# A nanobody against a helical face of a nucleocapsid protein

A helical surface offers a binder ridges and shallow hollows in place of a deep pocket. At this site on the nucleocapsid protein, nonpolar side chains lie among carboxylates and hydroxyls, and one helix runs out into a loop. The chemical problem is to cover the nonpolar surface while compensating the polar groups for the water they lose.

Target sequence: MSHIDRMQVELRDLTDKIVALDSFIGGSPIFPQLEFAQQELMVQQLDAMKAYQLILSARIDLAIETE

Starting nanobody (VHH) sequence: EVQLVESGGGLVQPGGSLRLSCAASGFSDFSDAGIHWVRRAPGKGEELVARIILGDGKTYYADSVKGRFTISADISKNTAYLQMNSLRVEDTAVYYCARVGDSRGGSIPSFLEIHWGQGTLVTVSS

All structures and outcomes described here were computed, and none was measured by experiment. Residues are numbered sequentially along each chain, without an antibody numbering scheme.

In the starting model, the binder's framework residues E46 and W116 lay near target T15, while its H36 and R51 met target D22. Its third complementarity-determining region (CDR3) covered the target helix from D16 to F24. Each trial made one change to the working design, the best so far, and was judged against it.

## Trial 1: I53W

The I53W variant was predicted to bind the target far worse. In CDR2, I53 had rested against target G26 and G27, where the absence of side chains exposes the backbone. With tryptophan, the binder could not be placed reliably. The indole may have been too bulky for so close an approach, and isoleucine was kept.

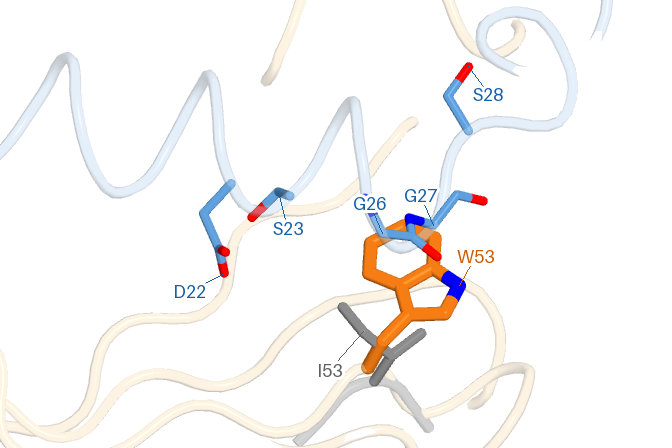
I53W near target D22, S23, G26, G27 and S28, with the variant laid onto the earlier design's pose, the old side chain gray, the new one orange and target residues blue. Only one of the repeated predictions is pictured each time, with dashes for its possible hydrogen bonds; the description keeps to bonds found in a majority of the models.

## Trial 2: P109L

With the working design as the baseline, P109L left predicted affinity about level. In CDR3, P109 had touched target F24, whereas leucine found no lasting partner. Binder L112 and I114 also lost contact with target A20, and binder E46 lost its packing against target T15. The contacts did not explain why these losses cost so little. The change was not adopted.

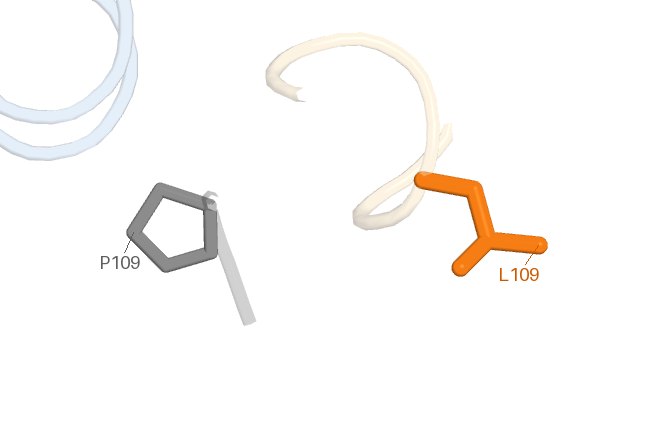
P109L, with the old binder laid onto the new pose and no target residue close enough to be drawn.

## Trial 3: R51Q

As a result of R51Q, much predicted affinity was lost. R51, in CDR2, had lain against target D22 and formed a salt bridge with it, but the variant had no dependable binding geometry. Glutamine can donate hydrogen bonds yet carries no charge, which probably made it a poor partner for the carboxylate. Arginine stayed.

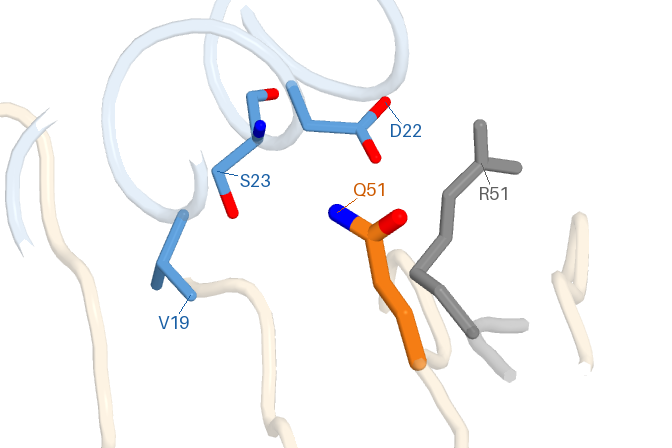
R51Q beside target V19, D22 and S23.

## Trial 4: I53P

I53P was predicted to make the nanobody a looser binder than the working design. The contact of I53 with target G26 and G27 gave way to an uncertain placement. Proline folds back onto its own backbone, so it may have fallen short of the glycines or distorted CDR2. It was set aside.

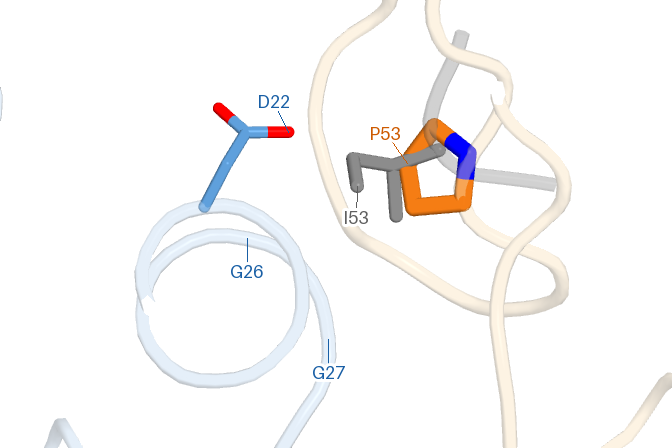
I53P near target D22, G26 and G27.

## Trial 5: R51F

The R51F variant bound the target far worse in the prediction and was dropped. No well-defined complex replaced the one containing the salt bridge to target D22. Phenylalanine offers a flat surface, as arginine does, but presumably could not satisfy an acidic group.

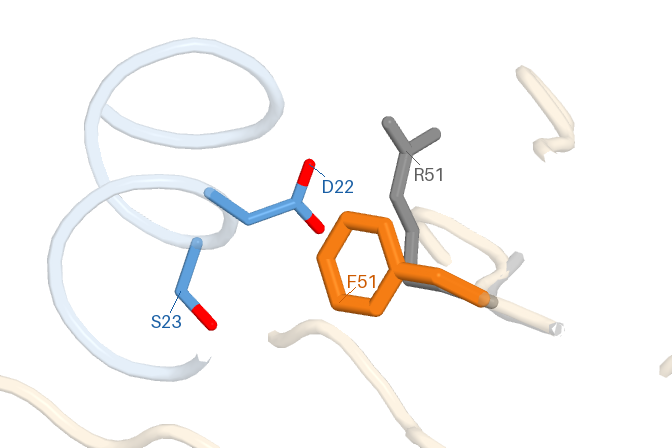
R51F near target D22 and S23, with the variant laid onto the earlier design's pose.

## Trial 6: I53H

Relative to the working design, I53H lowered predicted affinity. A polar ring replaced the hydrocarbon that had covered target G26 and G27, and the binder's position became uncertain. Histidine may have been harder to strip of water or poorly shaped for this patch. The working design stood.

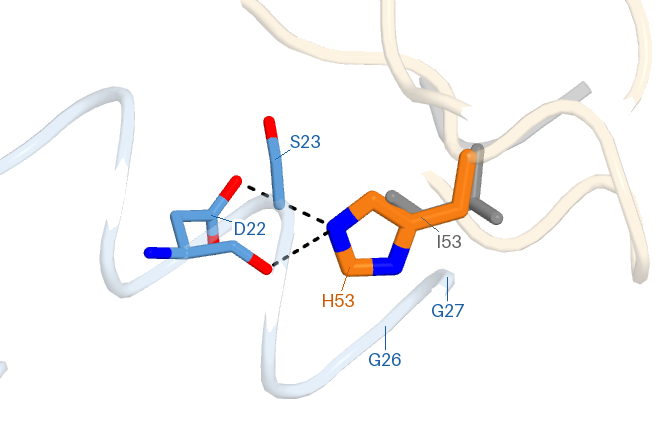
I53H with target D22, S23, G26 and G27.

## Trial 7: I114Y

I114Y brought a large loss of computed affinity. In CDR3, I114 had nestled among target D16, V19 and A20, on neighbouring turns of the helix. The tyrosine variant yielded no trustworthy arrangement, possibly because its long, rigid ring overfilled this shallow hollow. Isoleucine was retained.

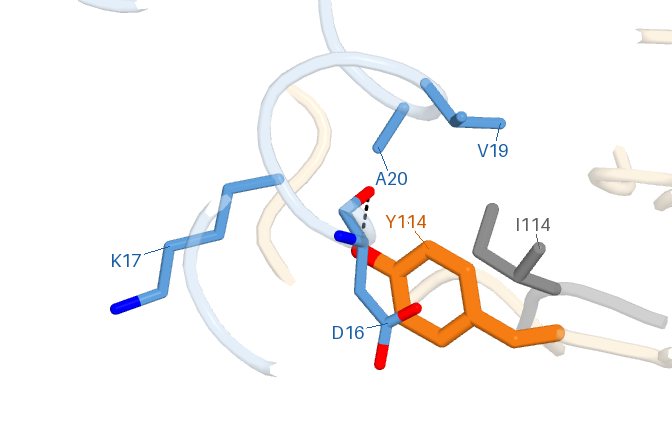
I114Y beside target D16, K17, V19 and A20.

## Trial 8: R51K

R51K was predicted to make a much looser binder and was not kept. Although lysine preserved the positive charge that had paired with target D22, no reliable complex emerged. Charge alone seemed insufficient. Arginine reaches farther, and its planar guanidinium can engage a carboxylate in ways that lysine's amine cannot.

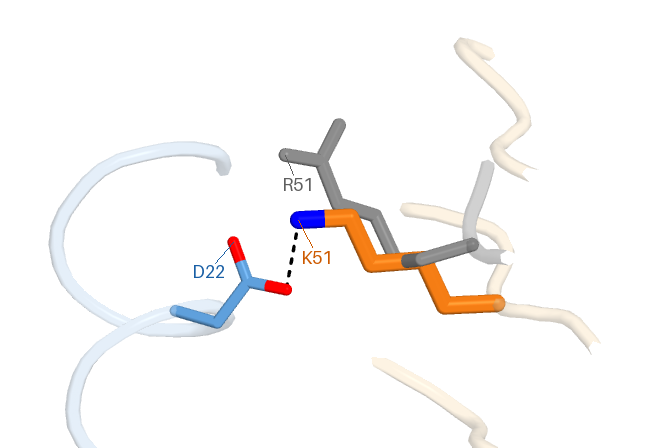
R51K beside target D22.

## Trial 9: G34Y

The G34Y variant was modelled as binding far worse. G34, in CDR1, had only grazed target S23, and with tyrosine the binder had no clear placement. There may have been no room for a ring, or the loop may have needed glycine's backbone freedom. Glycine remained.

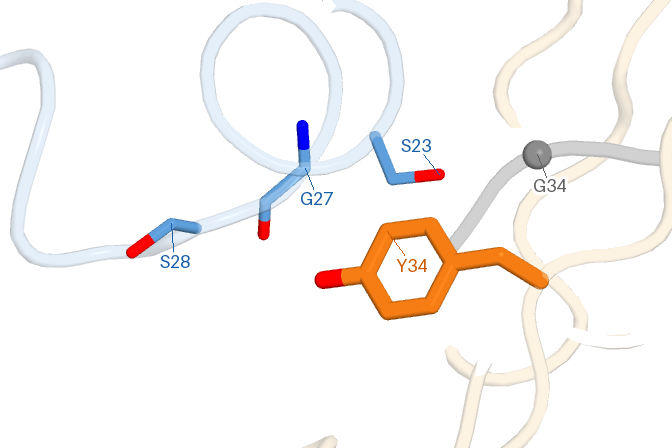
G34Y near target S23, G27 and S28.

## Trial 10: I53E

Against the working design, I53E reduced expected affinity and was discarded. Isoleucine had covered target G26 and G27, while the glutamate variant could not be positioned with confidence. A carboxylate would probably be costly to bury there, especially near target D22. Together, the changes at this position suggested a preference for a moderately sized, branched hydrocarbon.

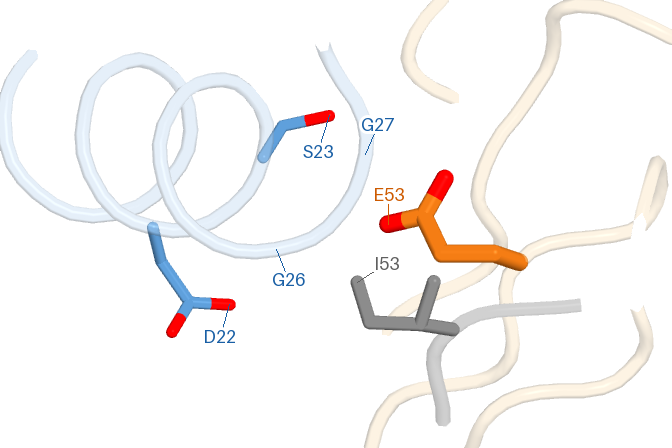
I53E with target D22, S23, G26 and G27.

## Trial 11: L112Y

As a result of L112Y, a great deal of predicted affinity was gained. Leucine at this CDR3 position had touched only target A20, whereas tyrosine extended across A20, S23 and F24. The broader ring probably suited the low surface formed by alanine and serine, with an aromatic neighbour at its edge.

Elsewhere, binder H36 gained a hydrogen bond to the backbone of target V19, and binder W116 came against the same valine. Binder Y60 exchanged its packing against target K50 for a hydrogen bond. Binder R40 no longer sat near the like charge of target R12, and binder I114 lost contact with target A20. The L112Y variant became the working design.

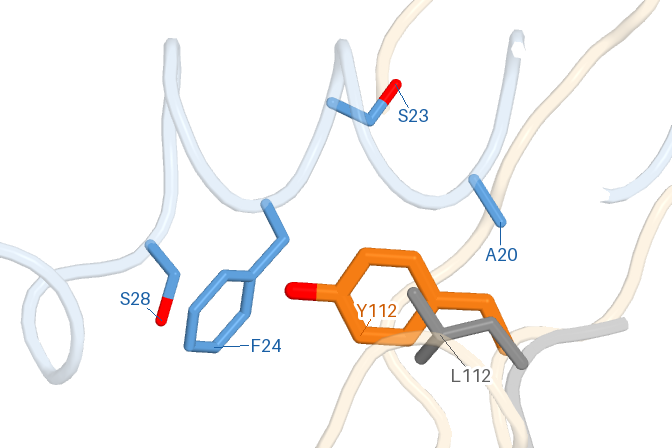
L112Y beside target A20, S23, F24 and S28.

## Trial 12: Y112W

Y112W was predicted to make the nanobody a looser binder than the new working design. Where tyrosine had spanned target A20, S23 and F24, tryptophan held no consistent contact, and binder W116 slipped from target V19. The site apparently rewarded a particular fit more than sheer aromatic area. Tyrosine was carried forward.

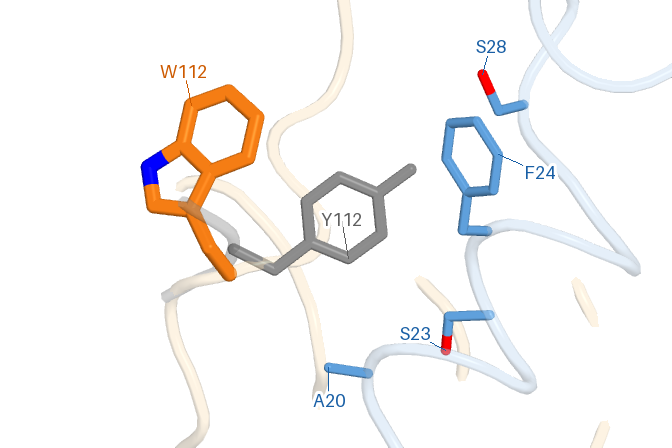
Y112W beside target A20, S23, F24 and S28.

## Trial 13: R51K

The R51K variant, now carrying Y112, was again predicted to bind far worse. Arginine had still formed its salt bridge to target D22, and lysine again left the complex ill defined. The added CDR3 contacts did not appear to compensate, so R51 stayed.

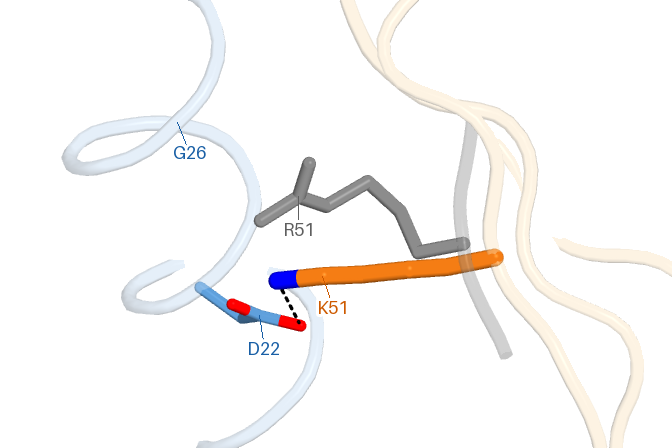
R51K near target D22 and G26.

## Trial 14: I114T

With the working design as the baseline, I114T lowered computed affinity. Isoleucine had touched target D16 and V19, but the smaller, more polar threonine reached only V19. Binder H36 lost its hydrogen bond to that valine's backbone, binder W116 lost its contact with the same residue, and binder Y112 left target S23. Binder R40 again approached the like charge of target R12.

New contacts from binder V100 to target A20 and from binder S107 to target I30 apparently did not offset the losses. I114 may have helped to seat its neighbours, and it was retained.

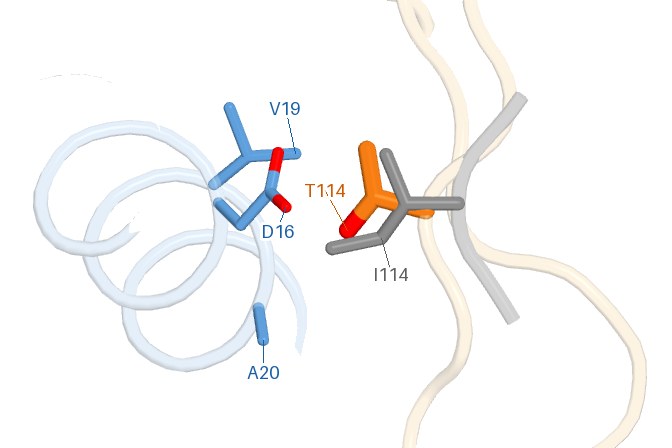
I114T beside target D16, V19 and A20.

## Trial 15: P109L

As a result of P109L, predicted affinity was lost this time. In the working design, P109 had lain against target A20, L21 and F24. Leucine touched target I30 instead, and binder Y112 lost target S23 and F24, although binder H36 gained a hydrogen bond to that serine.

A change that had been neutral alongside L112 was thus costly alongside Y112, perhaps because proline's rigidity held the tyrosine in place. Proline was kept.

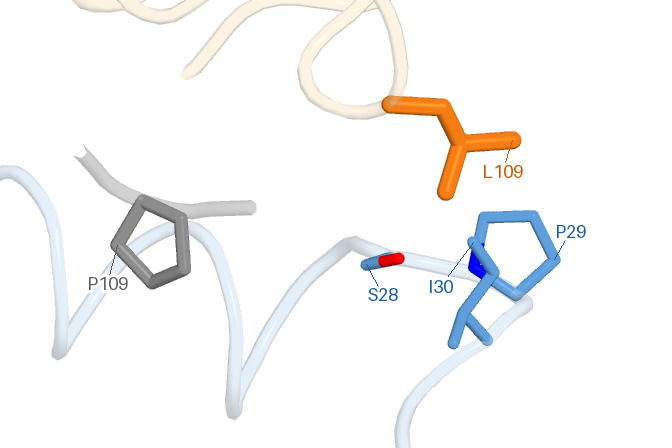
P109L near target S28, P29 and I30, with the old binder laid onto the new pose.

## Trial 16: S107Y

S107Y was predicted to make the nanobody a tighter binder. Serine at this CDR3 position had only brushed target F24 and I30. Tyrosine lay against target P29 and I30 and made a backbone hydrogen bond with target S28. Aromatic rings pair well with proline and aliphatic side chains, which probably helped it to engage the loop beyond the helix.

Binder V38 and E46 lost their packing against target T15, and binder P109 no longer touched target L21. S107Y joined L112Y in the working design.

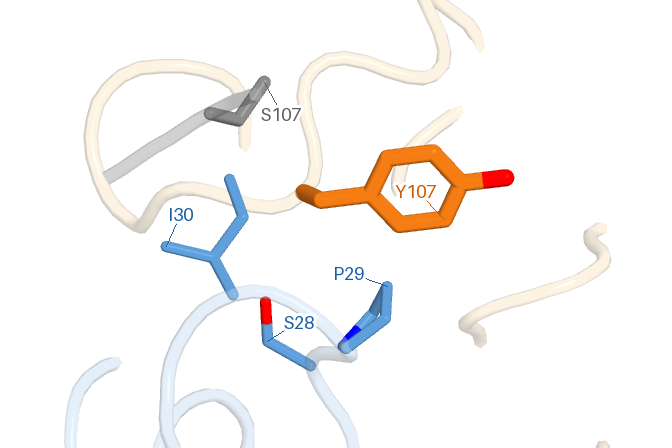
S107Y beside target S28, P29 and I30.

## Trial 17: R51Y

The R51Y variant bound far worse in the prediction. The change removed the salt bridge to target D22 and left no credible binding geometry. A neutral hydroxyl on a rigid ring was presumably no substitute for a guanidinium, and the working design was unchanged.

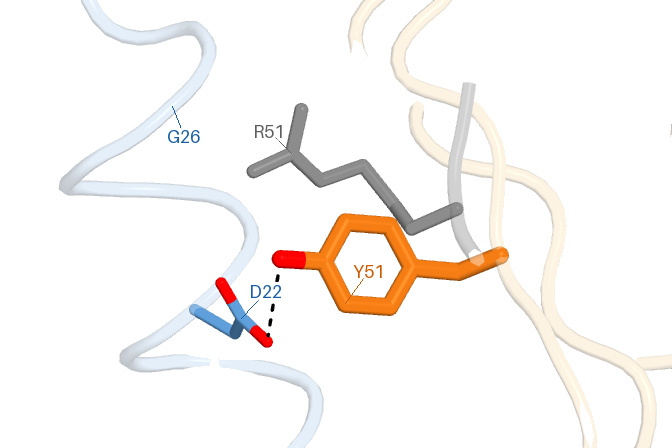
R51Y near target D22 and G26.

## Trial 18: I114V

Compared with the working design, I114V sharply lowered predicted affinity and was rejected. Valine touched target D16 and V19 just as isoleucine had, so the contacts did not explain the result. Being one carbon smaller, it may have filled the hollow less snugly.

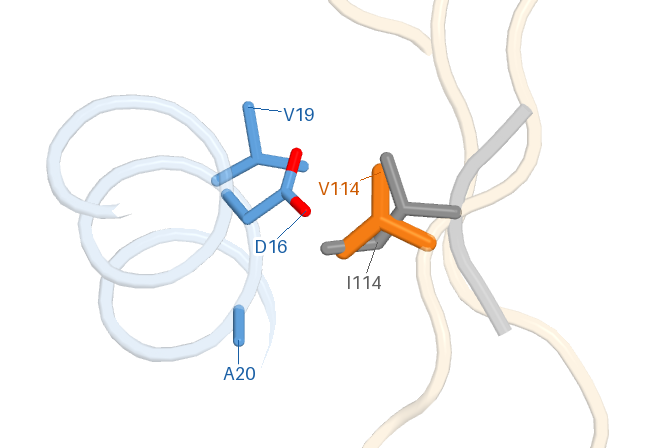
I114V beside target D16, V19 and A20.

## Trial 19: R51Q

With R51Q, much computed affinity was again lost. Even with Y107 and Y112 present, replacing the charged partner of target D22 with a neutral amide left the binder without a secure placement. Arginine was kept.

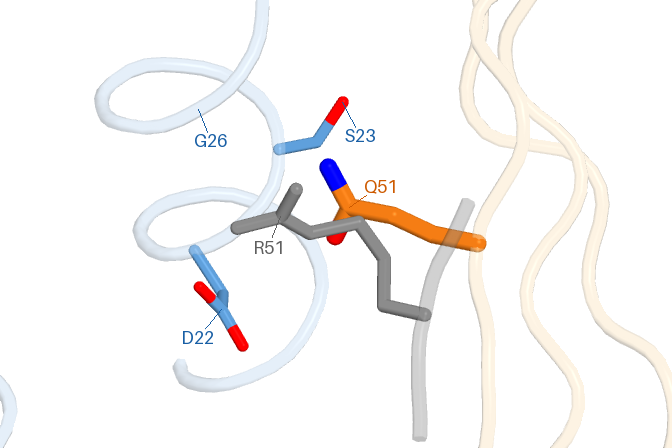
R51Q near target D22, S23 and G26.

## The design with L112Y and S107Y

The best design overall carried L112Y and S107Y. It was predicted to bind far better than the starting nanobody, and its interface was modelled with confidence.

Final sequence: EVQLVESGGGLVQPGGSLRLSCAASGFSDFSDAGIHWVRRAPGKGEELVARIILGDGKTYYADSVKGRFTISADISKNTAYLQMNSLRVEDTAVYYCARVGDSRGGYIPSFYEIHWGQGTLVTVSS

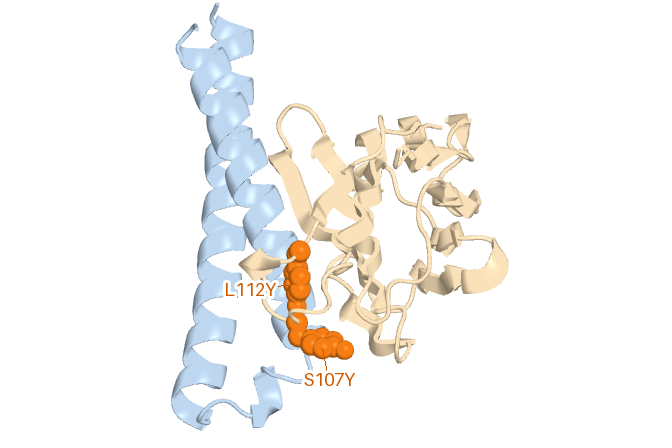
The whole final complex, with the target pale blue, the binder pale orange and the side chains introduced by L112Y and S107Y as orange spheres.

## What this target wants from a binder

The predictions favored arginine at binder position 51, opposite target D22, and isoleucine at both 53, over target G26 and G27, and 114, against target D16 and V19. They favored tyrosine where a ring could cover more surface: at 112, across target A20, S23 and F24, and at 107, against the target loop from S28 to I30. With Y112 present, proline was preferred to leucine at 109.

Other binder residues completed the modelled interface, though no trial varied them. H36, E46, Y60 and W116 made hydrogen bonds to target D22, T15, K50 and D16, respectively, and R40 formed a salt bridge with target D61.

The predictions argued against lysine, glutamine or the aromatic residues tried at 51, and against tryptophan, proline, histidine or glutamate at 53. They also disfavored tyrosine at 34, tryptophan at 112, and both the larger and the smaller side chains tried at 114. Even the conservative changes R51K and I114V were very costly, suggesting that this surface selects for exact reach and shape as well as chemical class.